Variants of a nanobody against a DUF2283 domain-containing protein

The target is a DUF2283 domain-containing protein from Streptomyces, or possibly one domain of it: MTPERYELVFADGAEGEEDVVIVSRTEYTGAGGHPVYVDPSGIVRAEISDQGEVRILASGAGQVPARVLRARALS

The starting nanobody, numbered sequentially along its chain, is: EVQLVESGGGLVQPGGSLTLSCAASGFTFSRLGMAWYRQAPGKKRELVAYILRGELRFYMKSVKGRFTISRDNAKNSVYLQMNSLRAEDTAVYYCAAIDDYYPTFYWGQGTLVTVSS

Predicted complex (target, then binder):
């Protein structure tokens, strides 16, 4: 059972606002063997296991995005 | 209904700086991610920078370290500070608001940036 969408909550939200992104499942599988999810902008890409473990994928050379605190399946 | 109006484009020399502004009107600006996209002649529109409502920022590789995106939720505005401009930065720059739930994009009309001697 693989969720279609996840809500990702990032560390380091400023000024009381949550930094939250919704990502949607793609047809691709990451190097860890789990589905790849992408946000509407295309710049936030993640491999998410069936246990909800998130690995943010590099969207450009050498830059690691902010750390994900939690992921919540939406459907 | 969200409406976006960009300003601040113009002609600038290589190595120069320019600040783009985007004023939003309508409801619920503070809940949306805000982005700058650009489109050069003959090329596809590409994401330049994206800022979440809590101000986490993302940049395309070619502008990281030179461009800074920021937002002022109280003024319903987003900004792009562009430094060390290069000829390849010449493009029409578009402000976008992204509702990632539906998902839905809202677009401005664009502002032209020309980097030329």
């Amino acid at each position: 059972m693989t969720p279609e969408r996840y809500e990702l909550v990032f560390a380091d939200g400023a000024e009381g606002e949550e930094d939250v992104v919704i990502v949607s499942r793609t047809e691709y599988t990451g190097a860890g063997g789990h589905p790849v999810y992408v946000d509407p902008s295309g710049i936030v890409r993640a491999e998410i296991s069936d246990q909800g473990e998130v690995r943010i994928l590099a969207s450009g050379a050498g830059q690691v995005p902010a750390r994900v605190l939690r992921a919540r399946a939406l459907s | 209904e969200v409406q976006l109006v960009e300003s601040g484009g113009g002609l600038v020399q290589p190595g120069g700086s320019l600040t783009l502004s985007c004023a939003a009107s309508g409801f619920t600006f503070s809940r949306l991610g805000m982005a700058w996209y650009r489109q050069a002649p003959g090329k596809k529109r590409e994401l330049v920078a994206y800022i979440l409502r809590g101000e986490l920022r993302f940049y395309m590789k070619s502008v990281k370290g030179r461009f800074t995106i920021s937002r002022d939720n109280a003024k319903n505005s987003v900004y792009l500070q562009m430094n060390s401009l290069r000829a390849e930065d010449t493009a029409v720059y578009y402000c976008a608001a992204i509702d990632d739930y539906y998902p839905t994009f809202y677009w401005g009309q664009g502002t032209l940036v020309t980097v030329s001697s």

All structures and binding effects here are predicted by computation, not measured at the bench.

The first design makes E55G in the binder's CDR2, where Glu55 sits near the like charge of target Glu15. The variant shows essentially unchanged predicted binding, so the starting nanobody remains the parent sequence. Gly55 only grazes target Asp19, and the repulsion apparently costs little.

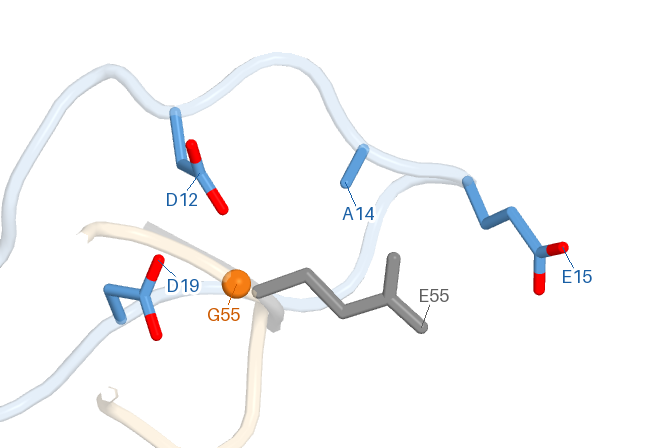
E55G near target Glu15 and Asp19, with the old side chain gray, the new one orange and target residues blue. Throughout, dashed lines are the polar contacts of just the one model drawn; the description keeps to bonds found in a majority of the models.

G54N replaces the neighboring glycine, whose backbone hydrogen-bonds to target Asp19. This variant is predicted to be a far worse binder than the parent sequence. No reliable pose emerges, so a poor fit of asparagine in this turn is only a guess.

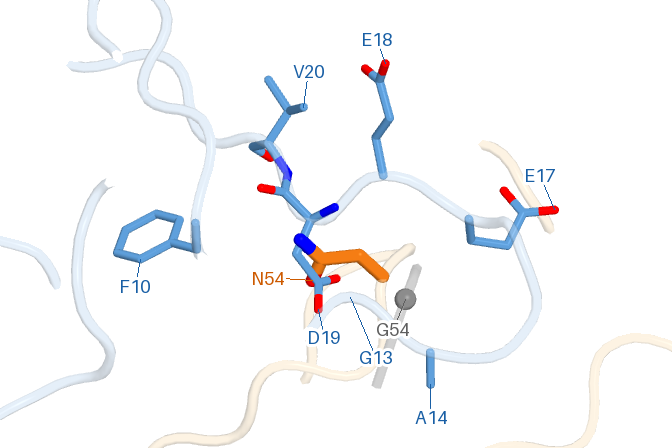
G54N laid onto the earlier design's pose, with target Ala14, Glu17 and Asp19.

R53L removes a CDR2 arginine that hydrogen-bonds to the backbone of target Glu18. The prediction is that it may render the binder less potent. The complex is uncertain, but leucine's side chain cannot donate that bond and probably suits this acidic stretch poorly.

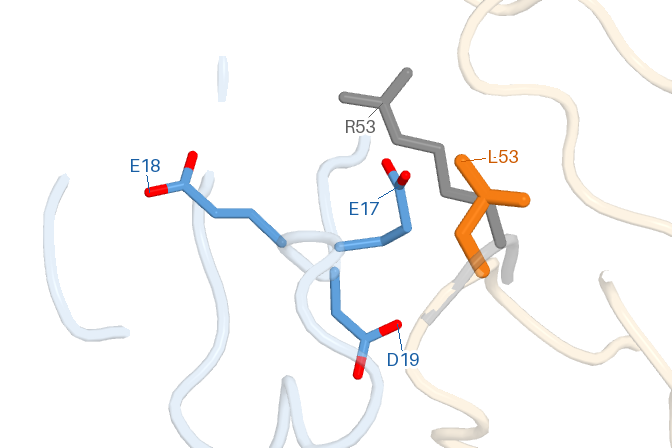
R53L beside target Glu17, Glu18 and Asp19.

In CDR3, Y101K replaces a tyrosine that rests against target Ile22 and bonds through its backbone to target Arg5. The modelled interaction suffers badly. The binder cannot be placed with confidence, perhaps because a flexible, charged lysine covers Ile22 less well than a ring.

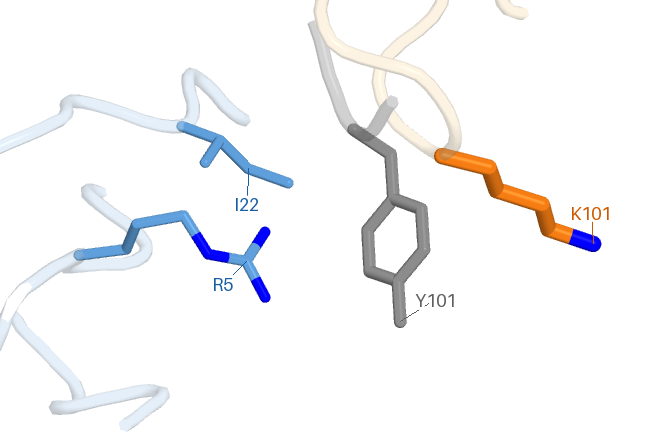
Y101K with target Arg5 and Ile22.

G33H adds a side chain in CDR1, where glycine has no lasting contact with the target. Predicted affinity increases, and this design becomes the parent sequence. His33 brushes target Val20 and Val21, while binder Tyr50 gains packing and a hydrogen bond with target Asp39, and binder Ile98 leaves target Ser41. The benefit may come partly from settling neighboring side chains.

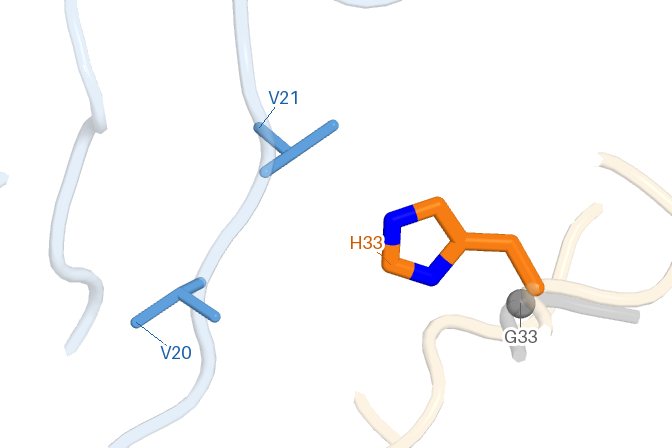
G33H next to target Val20 and Val21.

Y101W returns to the tyrosine that contacts target Ile22 and Arg5. Carrying it, the binder is expected to attach more firmly, and the edit joins G33H in the parent sequence. Trp101 keeps the same contacts, and binder Lys61 now meets target Gly60. The broader ring plausibly covers Ile22 better.

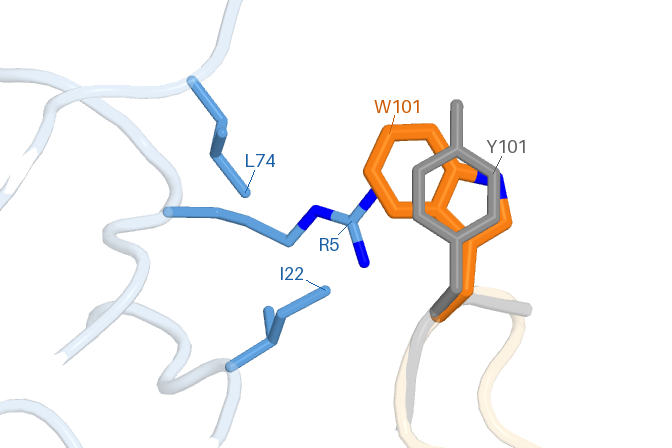
Y101W with target Arg5, Ile22 and Leu74.

F105Y adds a hydroxyl to the CDR3 phenylalanine lying against target Pro40. The variant shows much poorer predicted binding. Yet Tyr105 keeps that packing and hydrogen-bonds to the proline's backbone, while binder Trp101 reaches target Leu74. The contacts do not explain the loss, though stripping water from the hydroxyl could be costly.

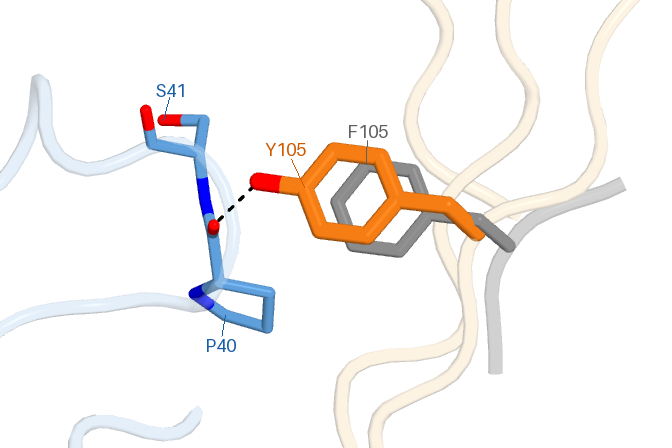
F105Y beside target Pro40 and Ser41.

H33P replaces the histidine that lightly touches target Val20 and Val21. The result is computed to be a far worse binder than the parent sequence. Pro33 makes no stable contact, and binder Glu55 loses a backbone bond to target Asp19, although binder Arg53 gains a salt bridge with target Glu17. Proline may distort the backbone beside CDR2.

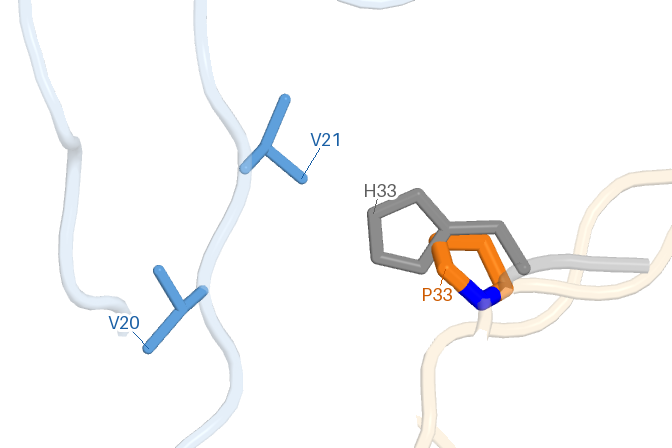
H33P with target Val20 and Val21.

D100S shortens a CDR3 aspartate that nestles among target Val21, Ile22 and Pro40 and hydrogen-bonds to the Ile22 backbone. The edit is predicted to make the binder far less potent. There is no dependable pose to inspect, but serine may be too short to reach that backbone.

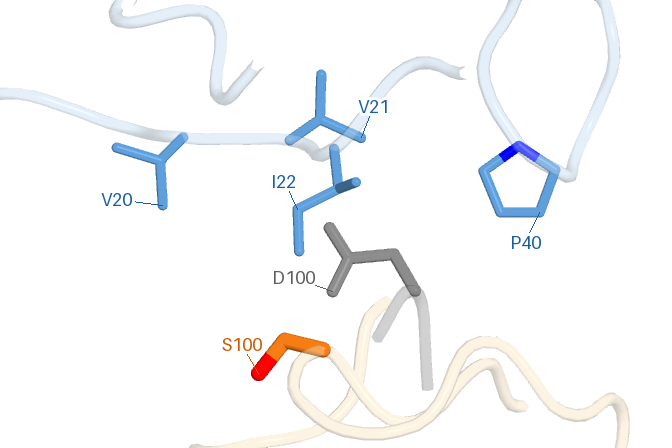
D100S laid onto the earlier design's pose, with target Val21, Ile22 and Pro40.

R57V changes a CDR2 arginine that only skims target Pro65. The computed interaction is essentially unaffected, and the edit is not kept. Val57 has no persistent contact and binder Lys61 slips off target Gly60, suggesting that these peripheral touches matter little.

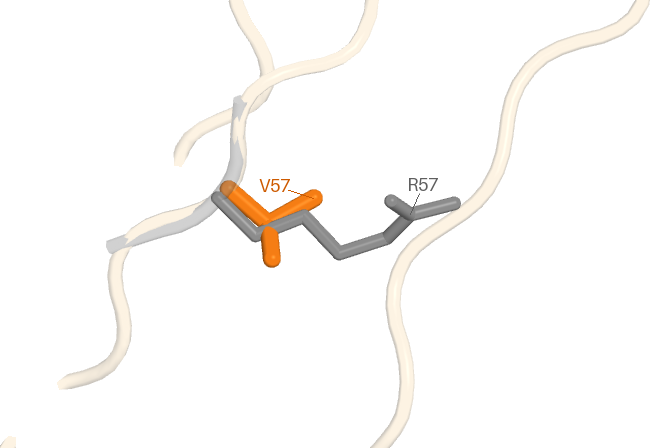
R57V, with no target residue close enough to draw.

L52Y puts a phenol in place of the CDR2 leucine that sits against target Asp19 and Val21. Predicted affinity falls sharply. Tyr52 contacts target Val21, Asp39 and Val44 and hydrogen-bonds to Asp39 and Ser41, while binder Tyr50 loses its hold on Asp39. The new bonds may not repay the cost of fitting a polar hydroxyl into this space.

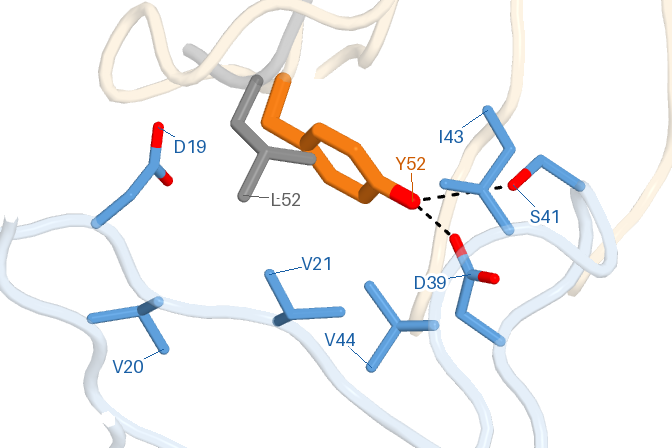
L52Y among target Val21, Asp39, Ser41 and Val44.

L56G strips the side chain from a CDR2 leucine that touches target Phe10, Asp19, Pro65 and Ala66 and bonds through its backbone to Asp19. With this edit, the binder is expected to attach much less firmly. No convincing pose is found; lost hydrophobic packing and a looser backbone could both contribute.

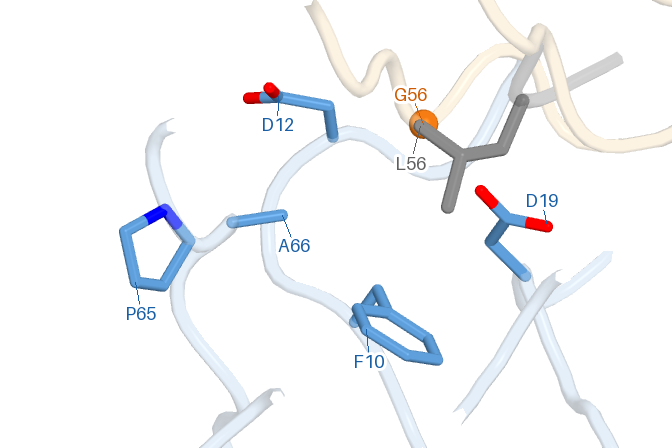
L56G with target Phe10, Asp19, Pro65 and Ala66.

G54R revisits the glycine whose backbone bonds to target Asp19. The variant shows better predicted binding, and the edit enters the parent sequence alongside G33H/Y101W. Arg54 keeps that bond, lies against Asp19, pairs backbone to backbone with target Ala14 and forms a salt bridge with target Glu17. Binder His33 also settles onto target Val21, and binder Arg53 bonds to the backbone of target Val20. So the position does not require glycine, and a long cation probably suits this acidic loop in a way asparagine cannot.

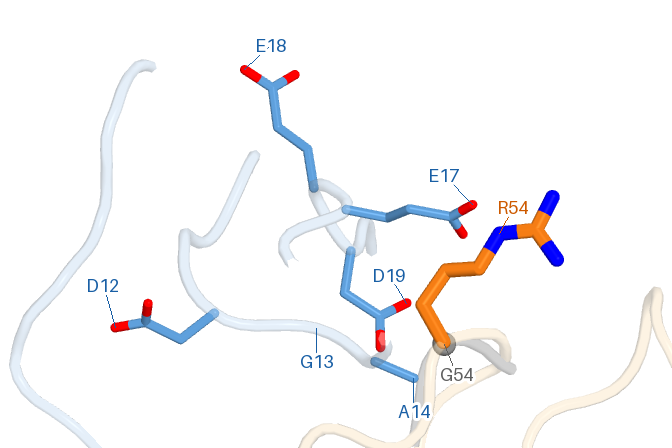
G54R near target Ala14, Glu17 and Asp19.

Y50N shrinks the CDR2 tyrosine that hydrogen-bonds to target Asp39 and lies across Asp39, Ser41 and Ile43. This variant is modelled as a worse binder than the parent sequence. Asn50 bonds to Ser41 but loses the packing, and binder His33 eases off target Val21. The ring's coverage seems to matter.

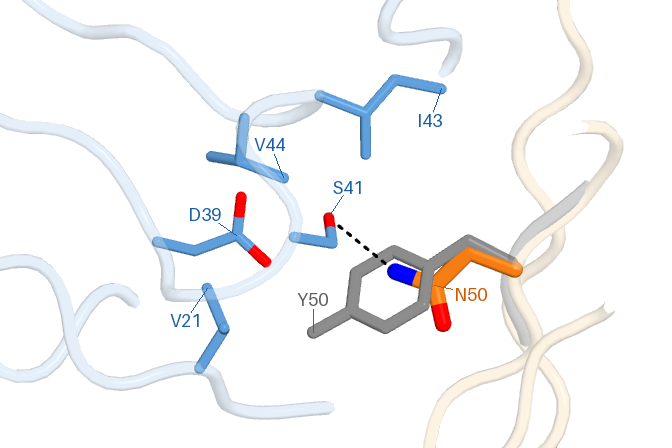
Y50N with target Asp39, Ser41 and Ile43.

F58L alters the CDR2 phenylalanine seated on target Ile43, Val44 and Val64. It is predicted to leave the binder far less potent. Leu58 trades Val44 for target Ala61 and Gln63, and binder Arg53 and Arg54 lose their bonds to the target's Val20 and Ala14 backbones. The ring likely fills this hydrophobic patch and steadies the rest of CDR2.

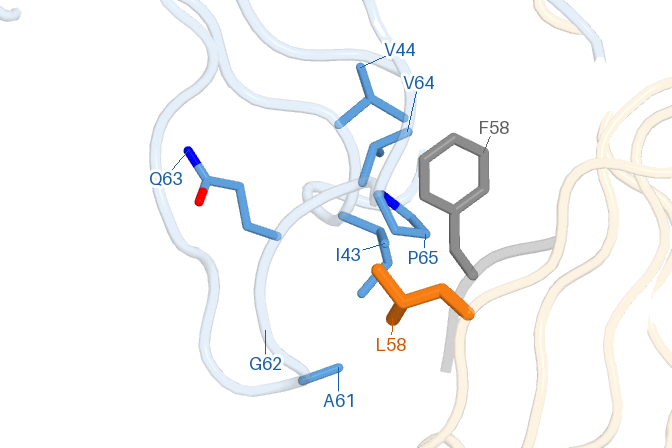
F58L among target Ile43, Val44, Gln63 and Val64.

E55Y replaces the glutamate that now rests on target Ala14 and bonds through its backbone to target Asp19. The predicted interaction is about the same, and the parent sequence stands. Tyr55 keeps the backbone bond and shifts onto target Asp12 and Glu17. As with glycine here, side-chain identity seems unimportant.

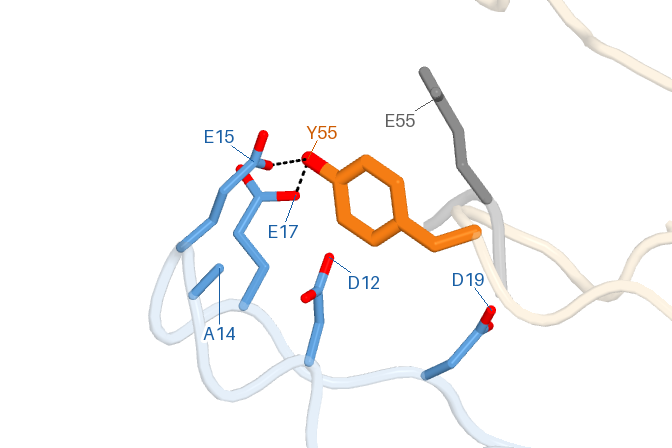
E55Y near target Asp12, Ala14, Glu17 and Asp19.

R53V swaps out the arginine that now bonds to the backbone of target Val20 and, through its own backbone, to target Asp19. Computed affinity drops steeply. Val53 scarcely reaches Asp19, although binder His33 picks up a bond to Val20. Taken with leucine, this suggests the position needs a long hydrogen-bond donor.

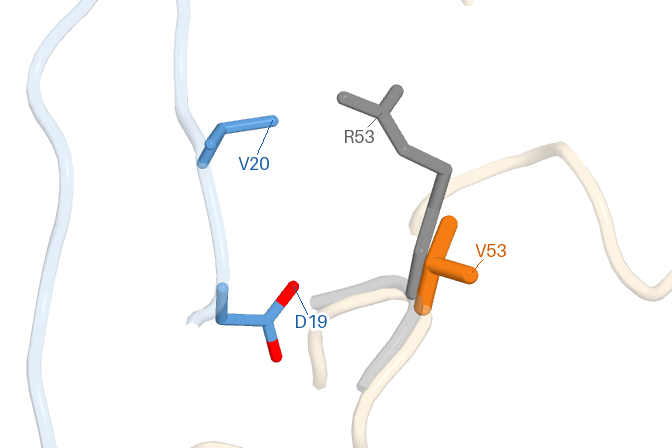
R53V beside target Asp19 and Val20.

L52F again changes the leucine against target Asp19 and Val21. Carrying it, the binder is expected to attach about as firmly, so leucine stays. Phe52 contacts target Val21, Ile43 and Val44. Binder Tyr50 loses target Asp39 here too, which points to the hydroxyl, rather than bulk or that lost bond, as tyrosine's likely problem at position 52.

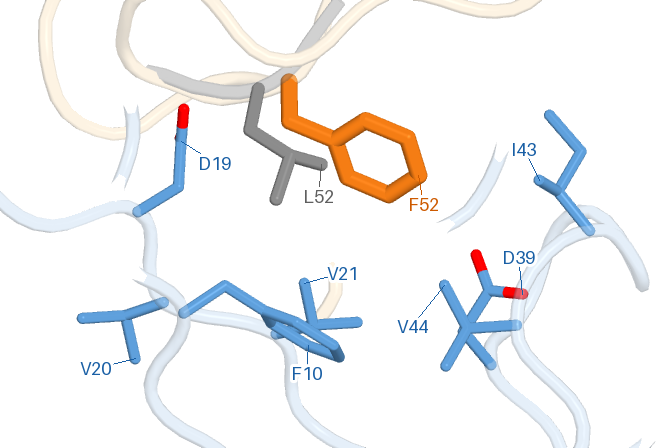
L52F among target Val21, Ile43 and Val44.

L32Y changes a CDR1 leucine with no consistent target contact. The variant shows essentially unchanged predicted binding and is not carried forward. Binder Lys61 gains a contact with target Gly62, but Tyr32 stays off the interface, which probably explains the indifference.

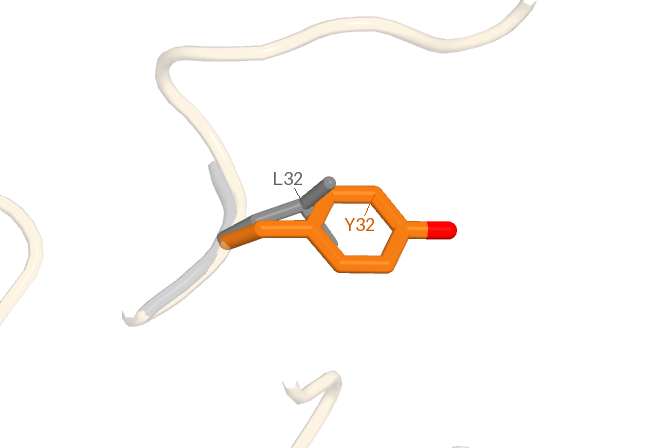
L32Y, with no target residue near enough to be shown.

The best design overall is G33H/G54R/Y101W, predicted to bind far better than the start and with a confidently modelled interface: EVQLVESGGGLVQPGGSLTLSCAASGFTFSRLHMAWYRQAPGKKRELVAYILRRELRFYMKSVKGRFTISRDNAKNSVYLQMNSLRAEDTAVYYCAAIDDWYPTFYWGQGTLVTVSS

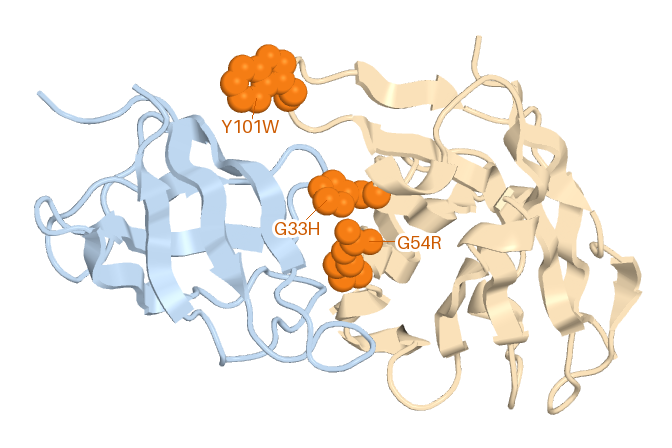
The whole final complex, with the target pale blue, the binder pale orange and the G33H/G54R/Y101W side chains as orange spheres.

The predictions favor a binder whose CDR2 backbone, from positions 53 to 56, hydrogen-bonds to target Asp19, with arginines at 53 and 54 facing the surrounding acidic stretch. Around this they favor hydrophobic packing: binder Leu56 on target Phe10, leucine or phenylalanine at 52 on target Val21, and binder Tyr50 and Phe58 around target Ile43. In CDR1, histidine at 33 is preferred beside target Val21. In CDR3, they favor Asp100 against the backbone of target Ile22, a large aromatic at 101 over its side chain, and Phe105 on target Pro40.

Binder positions 32, 55 and 57 tolerate the edits tried. The predictions argue against tyrosine at 52 or 105, even with its added hydrogen bonds, and against smaller side chains at 50, 56, 58 or 100, aliphatic ones at 53, proline at 33, asparagine at 54 and lysine at 101.